The target is a bacterial DUF5615 domain-containing protein.

Target sequence: MKVYLDEDLSPVLAGLLRNHGIDATTAQDVGNVQLEDRAQLAYAAREGRAIVTANVIDFIALAHGAIATNTEHAGIVLVPSSFRGDEFHAIADAIFQALKPYRGGLHGLVLYLRRE

Starting antibody Fv, numbered sequentially along each chain: VH: EVQLQESGPSLVKPSQTLSLTCSVTGDSFTDDLWSWIRKFPGNKLEYMGYIENGGKTAYHPSLKSRISITRDTSKNQYYLQLNSVTTEDTATYYCASDFKFVWGAGTTVTVSS VL: DIVLTQSPATLSVTPGDSVSLSCRASQSVSKYLHWYQQKSHESPRLLIKYATELESGIPSRFSGSGSGTDFTLSINSVETEDFGMYFCQQSKRGLLTFGGGTKLEIK

Backbone model:
């Protein structure tokens, strides 16, 4: 499973996800921290990566826009504000659990993380 | 494989600034919390704060007015600066890579006149 | 913000005894609690990570249990090299705070 963490998430999460065997990259890793949300989603889609973001409202709007324009993406994983940004382990574990059923990829799904 | 080593003075006078360096060797890495931790006489540990790869920091509330943690990625080093020290800052100081569970050897700093 | 309380502060035992050390959190830390041993003049040594996972190279006489707010480090048949300080540490959120420690000493 391949993911891309946008710039609003701590890069520490990528390290923890890699310990779970997830292929994780970050906006910081690839020099994308200045990109707007639409460009972030497009980059993740080109790389075949589900994007992980705490910017819930904007990415829901982008997902609706992608449906309206028949534009594909590789999935969106939403980190709700109920997670504090410094709960690194809990966020990484939740991402891992959310991705477990989707070994073939999210394929355009939008997932909302739950605590476990 | 990752190794951390603290360096800096062993003696600092009250009211001065304590400055320590953590040198990271053995592997380049990626994403972690890079922290400073100290052990007081009496065997109490205090997590002083961290810096993450993007430069974001977090500090112990009791130290927030006088602590600074910074990083120079080109040197593979990060730094502790603790201003206005008192004898209560006498401790063994460790740097650590938190999610790799790797610690430096520690350096003892005495604050005395 | 998360306070870890270790008990007892000191535990005096004879080699061969089995012991349990307690760590209690002021709020749930889920499984994100780790146990360290620190001997005089050494850096802390990781024993148990994520409440129950024995670190590679640590003797099997050490084990961890618990989740949420109540955690236990158990040592079956204490050996002479086991005397020293034991700390718990949480990594649930914020600064990765430590407990006050338990000193394991020879009776």
């Amino acid at each position: 499973m391949k993911v891309y963490l946008d710039e609003d998430l701590s890069p520490v999460l990528a390290g923890l996800l890699r310990n779970h065997g997830i292929d994780a990259t970050t906006a910081q890793d690839v020099g994308n921290v200045q990109l707007e949300d639409r460009a972030q989603l497009a980059y993740a889609a080109r790389e075949g990566r589900a994007i992980v973001t705490a910017n819930v409202i904007d990415f829901i709007a982008l997902a609706h826009g992608a449906i309206a324009t028949n534009t594909e993406h590789a999935g969106i994983v939403l980190v709700p504000s109920s997670f504090r940004g410094d709960e690194f382990h809990a966020i990484a574990d939740a991402i891992f659990q959310a991705l477990k059923p989707y070994r073939g990829g999210l394929h355009g799904l939008v997932l909302y993380l739950r605590r476990e | 494989e990752v190794q951390l080593q603290e360096s800096g003075p062993s003696l600092v006078k009250p009211s001065q600034t304590l400055s320590l360096t953590c040198s990271v060797t053995g592997d380049s890495f990626t994403d972690d919390l890079w922290s400073w931790i100290r052990k007081f006489p009496g065997n109490k540990l205090e997590y002083m704060g961290y810096i993450e790869n993007g430069g974001k920091t977090a500090y112990h509330p009791s130290l927030k007015s006088r602590i600074s943690i910074t990083r120079d990625t080109s040197k593979n080093q990060y730094y502790l600066q603790l201003n206005s020290v008192t004898t209560e800052d006498t401790a063994t100081y460790y740097c650590a890579s938190d999610f790799k569970f790797v610690w430096g050897a520690g350096t003892t700093v005495t604050v005395s006149s | 913000d998360i306070v870890l309380t270790q008990s007892p502060a000191t535990l005096s035992v004879t080699p061969g005894d089995s012991v349990s050390l307690s760590c209690r959190a002021s709020q749930s830390v889920s499984k994100y609690l780790h146990w360290y041993q620190q001997k005089s003049h050494e850096s802390p040594r990781l024993l148990i990570k994520y409440a129950t996972e024995l670190e590679s190279g640590i003797p099997s006489r050490f084990s961890g249990s618990g989740s949420g707010t109540d955690f236990t480090l158990s040592i079956n048949s204490v050996e002479t090299e086991d005397f020293g300080m034991y700390f718990c540490q949480q990594s649930k959120r914020g600064l990765l705070t430590f407990g006050g420690g338990t000193k394991l000493e020879i009776k």

All structures and binding effects here are computed by a model, not measured.

## Round 1: VL 32

Problem: Would leucine in place of VL Tyr32 strengthen the binder's grip?

Solution: No, the predicted grip is far weaker. Tyrosine rests against target His89, Ala90 and Asp93 and hydrogen-bonds to Asp93. Leucine lacks its ring and hydroxyl, a plausible cause, though the variant cannot be placed reliably. The starting design remains the template, which changes only when a variant improves on it.

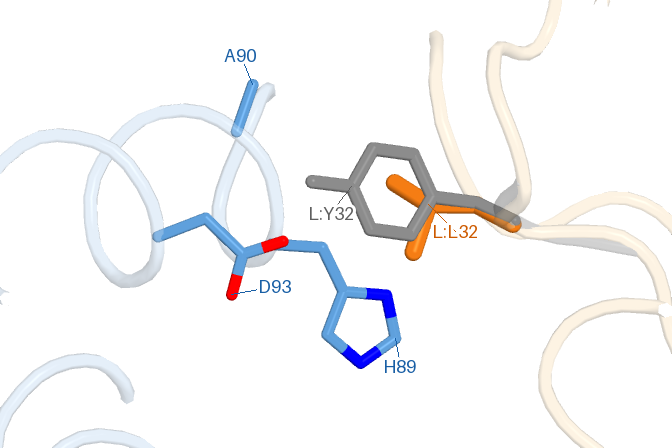
Leucine (orange) in place of VL Tyr32 (gray), overlaid on the earlier pose beside target His89, Ala90 and Asp93 (blue). Throughout, dashed lines are the polar contacts of just the one model drawn; the discussion ignores those that don't recur across predictions.

## Round 2: VL 32 and 91

Problem: How would binding shift with asparagine in place of VL Tyr32 and aspartate in place of VL Ser91?

Solution: It would likely weaken greatly. The tyrosine ring goes, along with a serine that hydrogen-bonds to target His89. No dependable pose emerges, and neither mutation can be blamed alone.

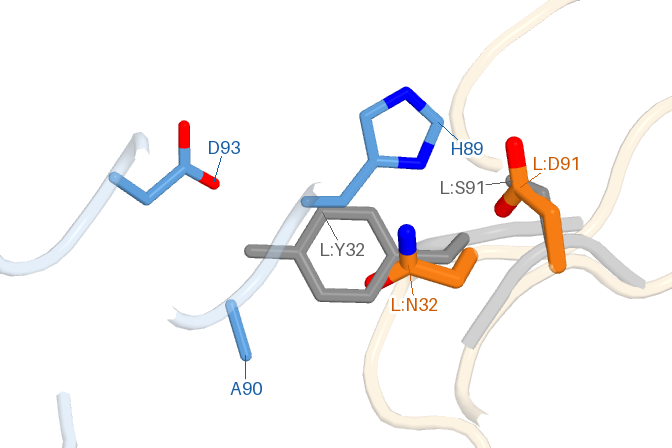
VL Asn32 and Asp91, overlaid on the earlier pose beside target His89, Ala90 and Asp93.

## Round 3: VH 54

Problem: Does asparagine in place of VH Gly54 weaken the interaction?

Solution: No, the modelled interaction tightens. Glycine has no stable contact, whereas asparagine reaches from CDR-H2 to target Pro11. That packing seems to outweigh a lost backbone hydrogen bond between VL Ser91 and target His89. VH Asn54 joins the template.

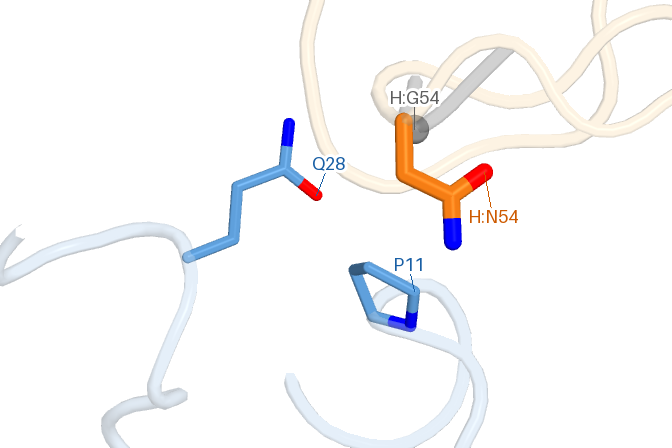
Asparagine in place of VH Gly54, with target Pro11 and Gln28.

## Round 4: VH 99 and 100

Problem: Is binding worse or better with valine in place of VH Phe99 and asparagine in place of VH Lys100?

Solution: Better, most likely. In CDR-H3, phenylalanine lies against target Val12, Leu16, Phe88 and His89. The smaller valine meets target Gly15 and Leu16, and its backbone hydrogen-bonds to Asn19, perhaps fitting that helix more closely. VH position 100 makes no lasting contact either way, but losing its charge could matter. Both mutations are kept.

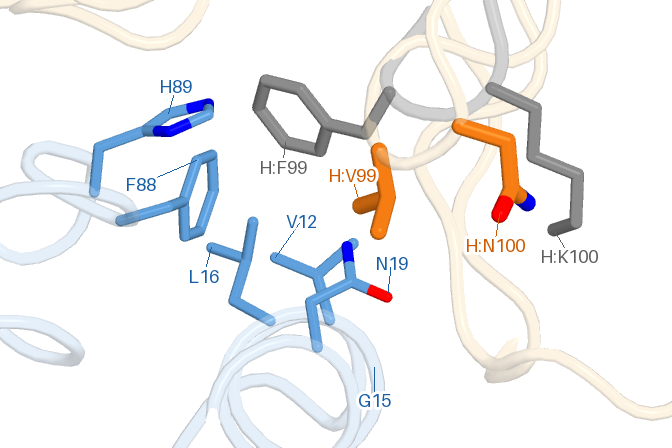
VH Val99 and Asn100, with target Val12, Gly15, Leu16, Asn19, Phe88 and His89.

## Round 5: VH 54 and VL 91

Problem: What is the effect of leucine in place of VH Asn54 and threonine in place of VL Ser91?

Solution: Negative, by prediction. Leucine keeps target Pro11 and adds Gln28, while threonine touches target His89 as serine does. These contacts do not explain the decline.

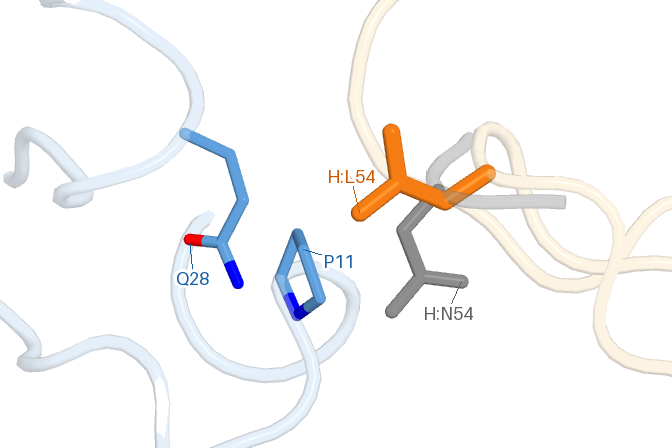
Leucine in place of VH Asn54, with target Pro11 and Gln28.

## Round 6: VH 58 and 99

Problem: Would glycine in place of VH Ala58 and phenylalanine in place of VH Val99 strengthen the grip?

Solution: No, it is expected to weaken. Phenylalanine recovers its former contacts but gives up target Gly15 and the bond to Asn19. That trade may be costly, although glycine, which has no target contact, could also loosen the backbone.

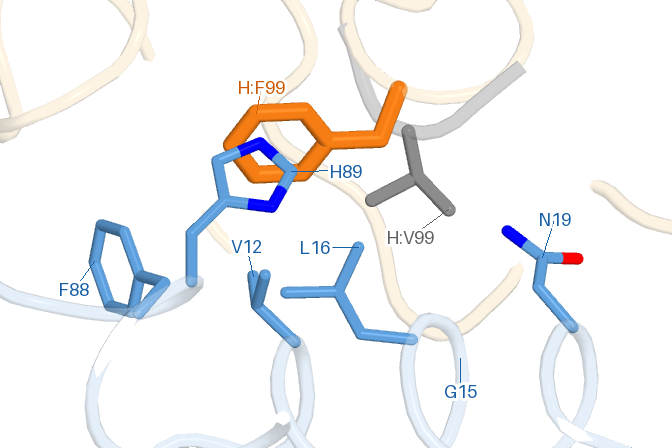
Phenylalanine in place of VH Val99, with target Gly15, Leu16, Asn19 and Phe88.

## Round 7: VH 54 and VL 32

Problem: Does glutamine in place of VH Asn54, with alanine in place of VL Tyr32, weaken the interaction?

Solution: Yes, the computed interaction weakens sharply. Glutamine still meets target Pro11, but alanine keeps none of tyrosine's contacts. Salt bridges from VH Asp31, VL Lys31 and VL Lys92 to target Arg18, Asp93 and Glu87, respectively, also vanish. Given round 1, the missing tyrosine is the likelier cause.

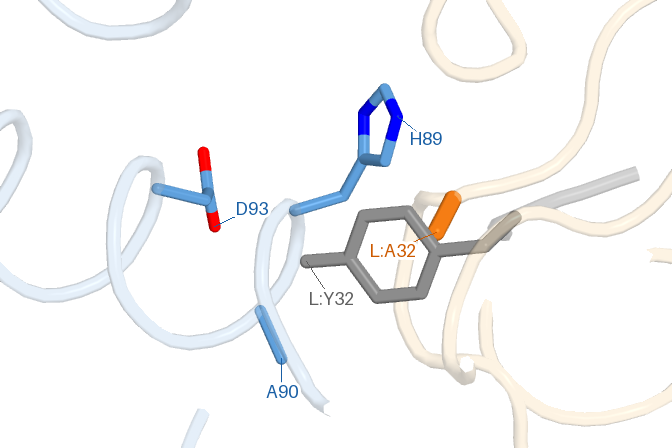
Alanine in place of VL Tyr32, with target His89, Ala90 and Asp93.

## Round 8: VL 94

Problem: Can you tell whether binding gets worse or better with arginine in place of VL Gly94?

Solution: Much worse, most likely. Glycine's backbone hydrogen-bonds to target Asp86. Arginine lies against target Asp86 and Phe88 but loses that bonding and forms no salt bridge. CDR-L3 probably needs glycine's small size or flexibility to bring its backbone close.

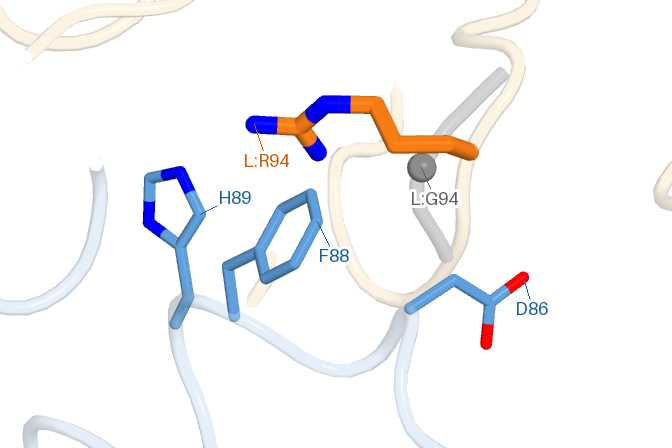
Arginine in place of VL Gly94, with target Asp86, Phe88 and His89.

## Round 9: VL 50

Problem: What is the effect of asparagine in place of VL Tyr50?

Solution: Neutral, as modelled. This CDR-L2 tyrosine touches and hydrogen-bonds to target His89, while asparagine makes no stable contact. The interaction appears dispensable, but with no gain the template keeps tyrosine.

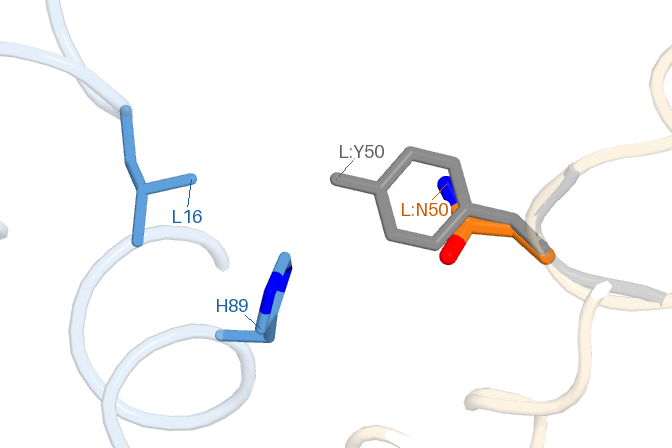
Asparagine in place of VL Tyr50, with target Leu16 and His89.

## Round 10: VH 52 and VL 91

Problem: Would glutamine in place of VH Glu52 and histidine in place of VL Ser91 strengthen the grip?

Solution: No, predicted binding falls steeply. Glutamine preserves the hydrogen bond to target Ser10 and adds packing against Val12, while histidine adds a hydrogen bond to target His89. The contacts leave the fall unexplained; lost charge or added bulk might contribute.

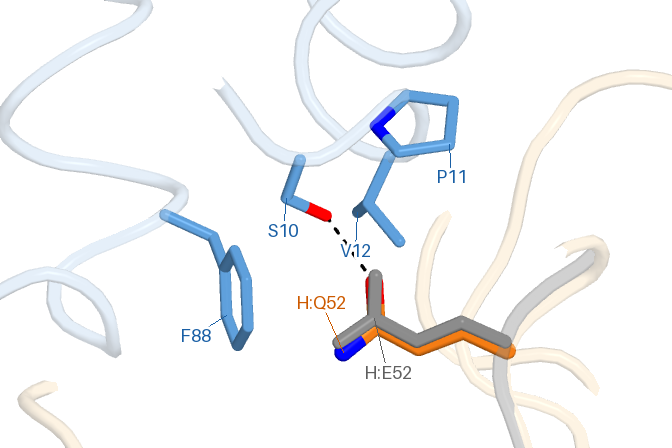
Glutamine in place of VH Glu52, with target Ser10, Pro11, Val12 and Phe88.

## Round 11: VH 52 and 99

Problem: How would binding shift with aspartate in place of VH Glu52 and phenylalanine in place of VH Val99?

Solution: It would likely weaken. The shorter acid still bonds to target Ser10, but phenylalanine again forfeits target Gly15 and Asn19. This echoes round 6 without isolating the cause.

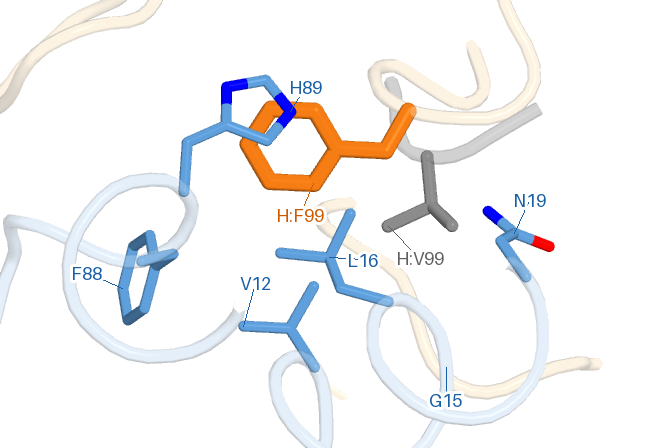
Phenylalanine in place of VH Val99, with target Val12, Gly15, Asn19 and His89.

## Round 12: VL 93 and 96

Problem: Does glutamine in place of VL Arg93, with tyrosine in place of VL Leu96, weaken the interaction?

Solution: No, it is predicted to tighten. Arginine forms a salt bridge with target Asp86 but sits near the positive Arg84. Glutamine gives up Asp86 and stays against Arg84, plausibly without the repulsion. Tyrosine grazes target Phe88 and His89, where leucine has no lasting contact, and VH Asp98 now touches and hydrogen-bonds to target His89. Either mutation could be responsible, and both enter the template.

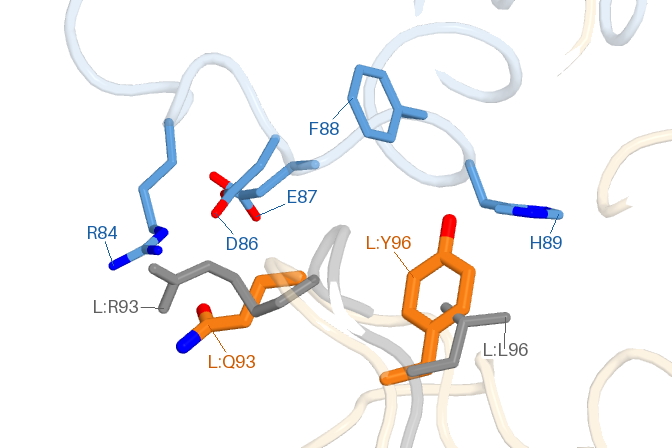
VL Gln93 and Tyr96, with target Arg84, Asp86, Phe88 and His89.

## Round 13: VH 50 and 52

Problem: Is binding worse or better with leucine in place of VH Tyr50 and asparagine in place of VH Glu52?

Solution: Far worse, most likely. Leucine meets target Val12 instead of Phe88, and asparagine bonds to the backbone of target Pro11 instead of to Ser10. As in round 10, the acid at VH 52 is gone, suggesting that its charge matters.

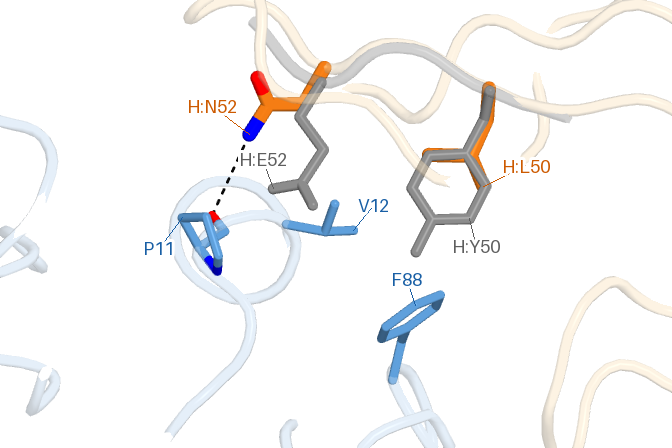
VH Leu50 and Asn52 beside target Pro11, Val12 and Phe88, with the earlier binder overlaid on the new pose.

## Round 14: VL 91

Problem: What is the effect of threonine in place of VL Ser91?

Solution: Neutral, by prediction, so serine stays. Both small hydroxyl side chains rest against target His89. This points toward VH Leu54 as the liability in round 5, though the template has since changed.

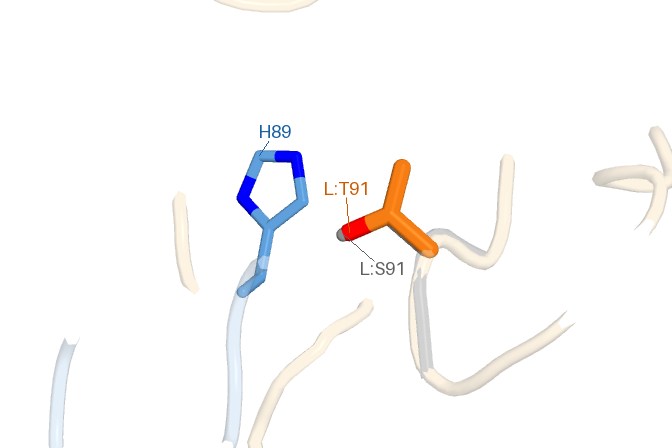
Threonine in place of VL Ser91, with target His89.

## Round 15: VL 91

Problem: Would histidine in place of VL Ser91 strengthen the grip?

Solution: No, the modelled grip weakens. Histidine adds a hydrogen bond to target His89, but VH Asp98 stops packing there, and VL Gly94 loses its backbone-to-backbone bond with target Asp86. The larger ring may crowd its neighbours.

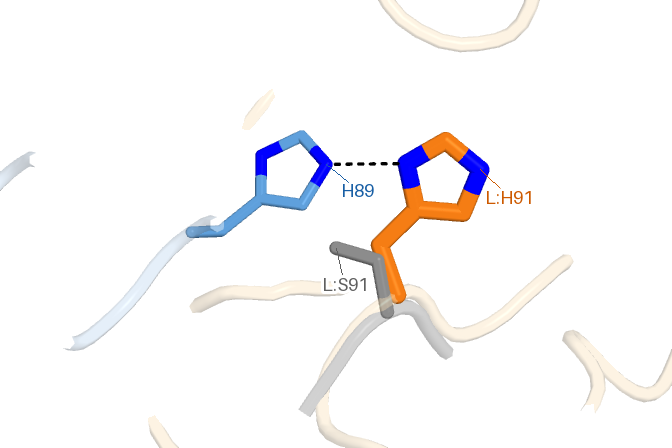
Histidine in place of VL Ser91, with target His89.

## Round 16: VH 50 and 101

Problem: How would binding shift with glutamate in place of VH Tyr50 and valine in place of VH Phe101?

Solution: It would probably hardly shift, so the template stands. Glutamate only brushes target Phe88, where tyrosine packs, and valine loses a faint contact with target His89. New contacts may compensate: VH Glu52 meets target Val12 and Phe88, and VL Lys31 pairs with target Glu116.

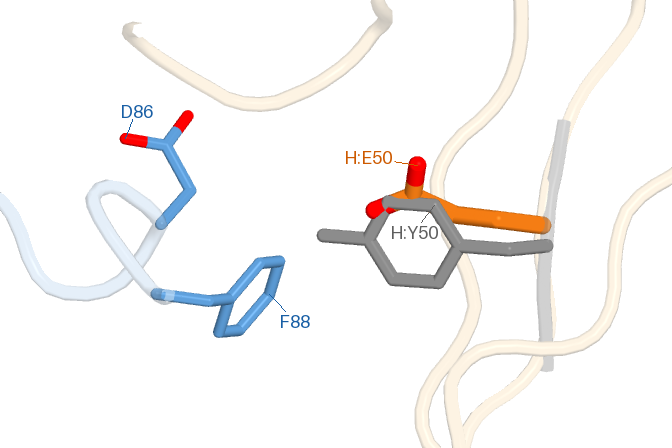
Glutamate in place of VH Tyr50, with target Asp86 and Phe88.

## What the target wants

The best design comes from round 12 and carries VH Asn54, Val99 and Asn100 with VL Gln93 and Tyr96. It is predicted to bind far better than the start, with a confidently modelled interface.

Final sequence: VH: EVQLQESGPSLVKPSQTLSLTCSVTGDSFTDDLWSWIRKFPGNKLEYMGYIENNGKTAYHPSLKSRISITRDTSKNQYYLQLNSVTTEDTATYYCASDVNFVWGAGTTVTVSS VL: DIVLTQSPATLSVTPGDSVSLSCRASQSVSKYLHWYQQKSHESPRLLIKYATELESGIPSRFSGSGSGTDFTLSINSVETEDFGMYFCQQSKQGLYTFGGGTKLEIK

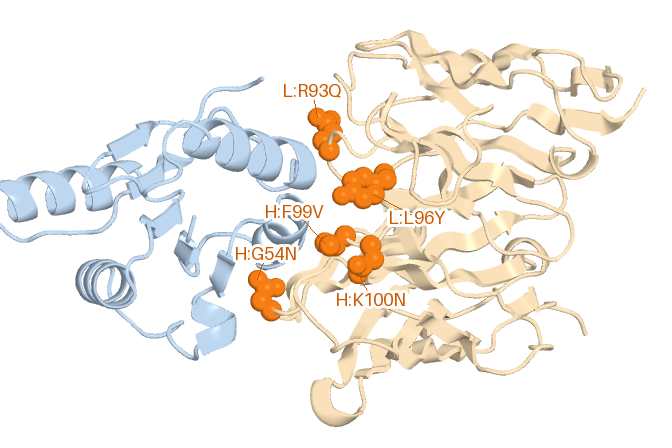
The final complex, with the target pale blue, the binder pale orange and the mutated side chains as orange spheres.

The predictions most clearly favor tyrosine at VL 32, against target His89, Ala90 and Asp93, and glycine at VL 94, whose backbone bonds to target Asp86. They also prefer asparagine at VH 54 beside target Pro11, and a small serine or threonine at VL 91 beside target His89.

Less certainly, paired mutations favor an acid at VH 52 near target Ser10, valine at VH 99 along target Gly15 to Asn19, and neutral glutamine at VL 93 beside target Arg84, together with VL Tyr96. Tyr50 in either binder chain appears replaceable in some settings.

The predictions disfavor removing the VL 32 ring or putting bulky side chains at VL 91 or 94, even when they make new contacts.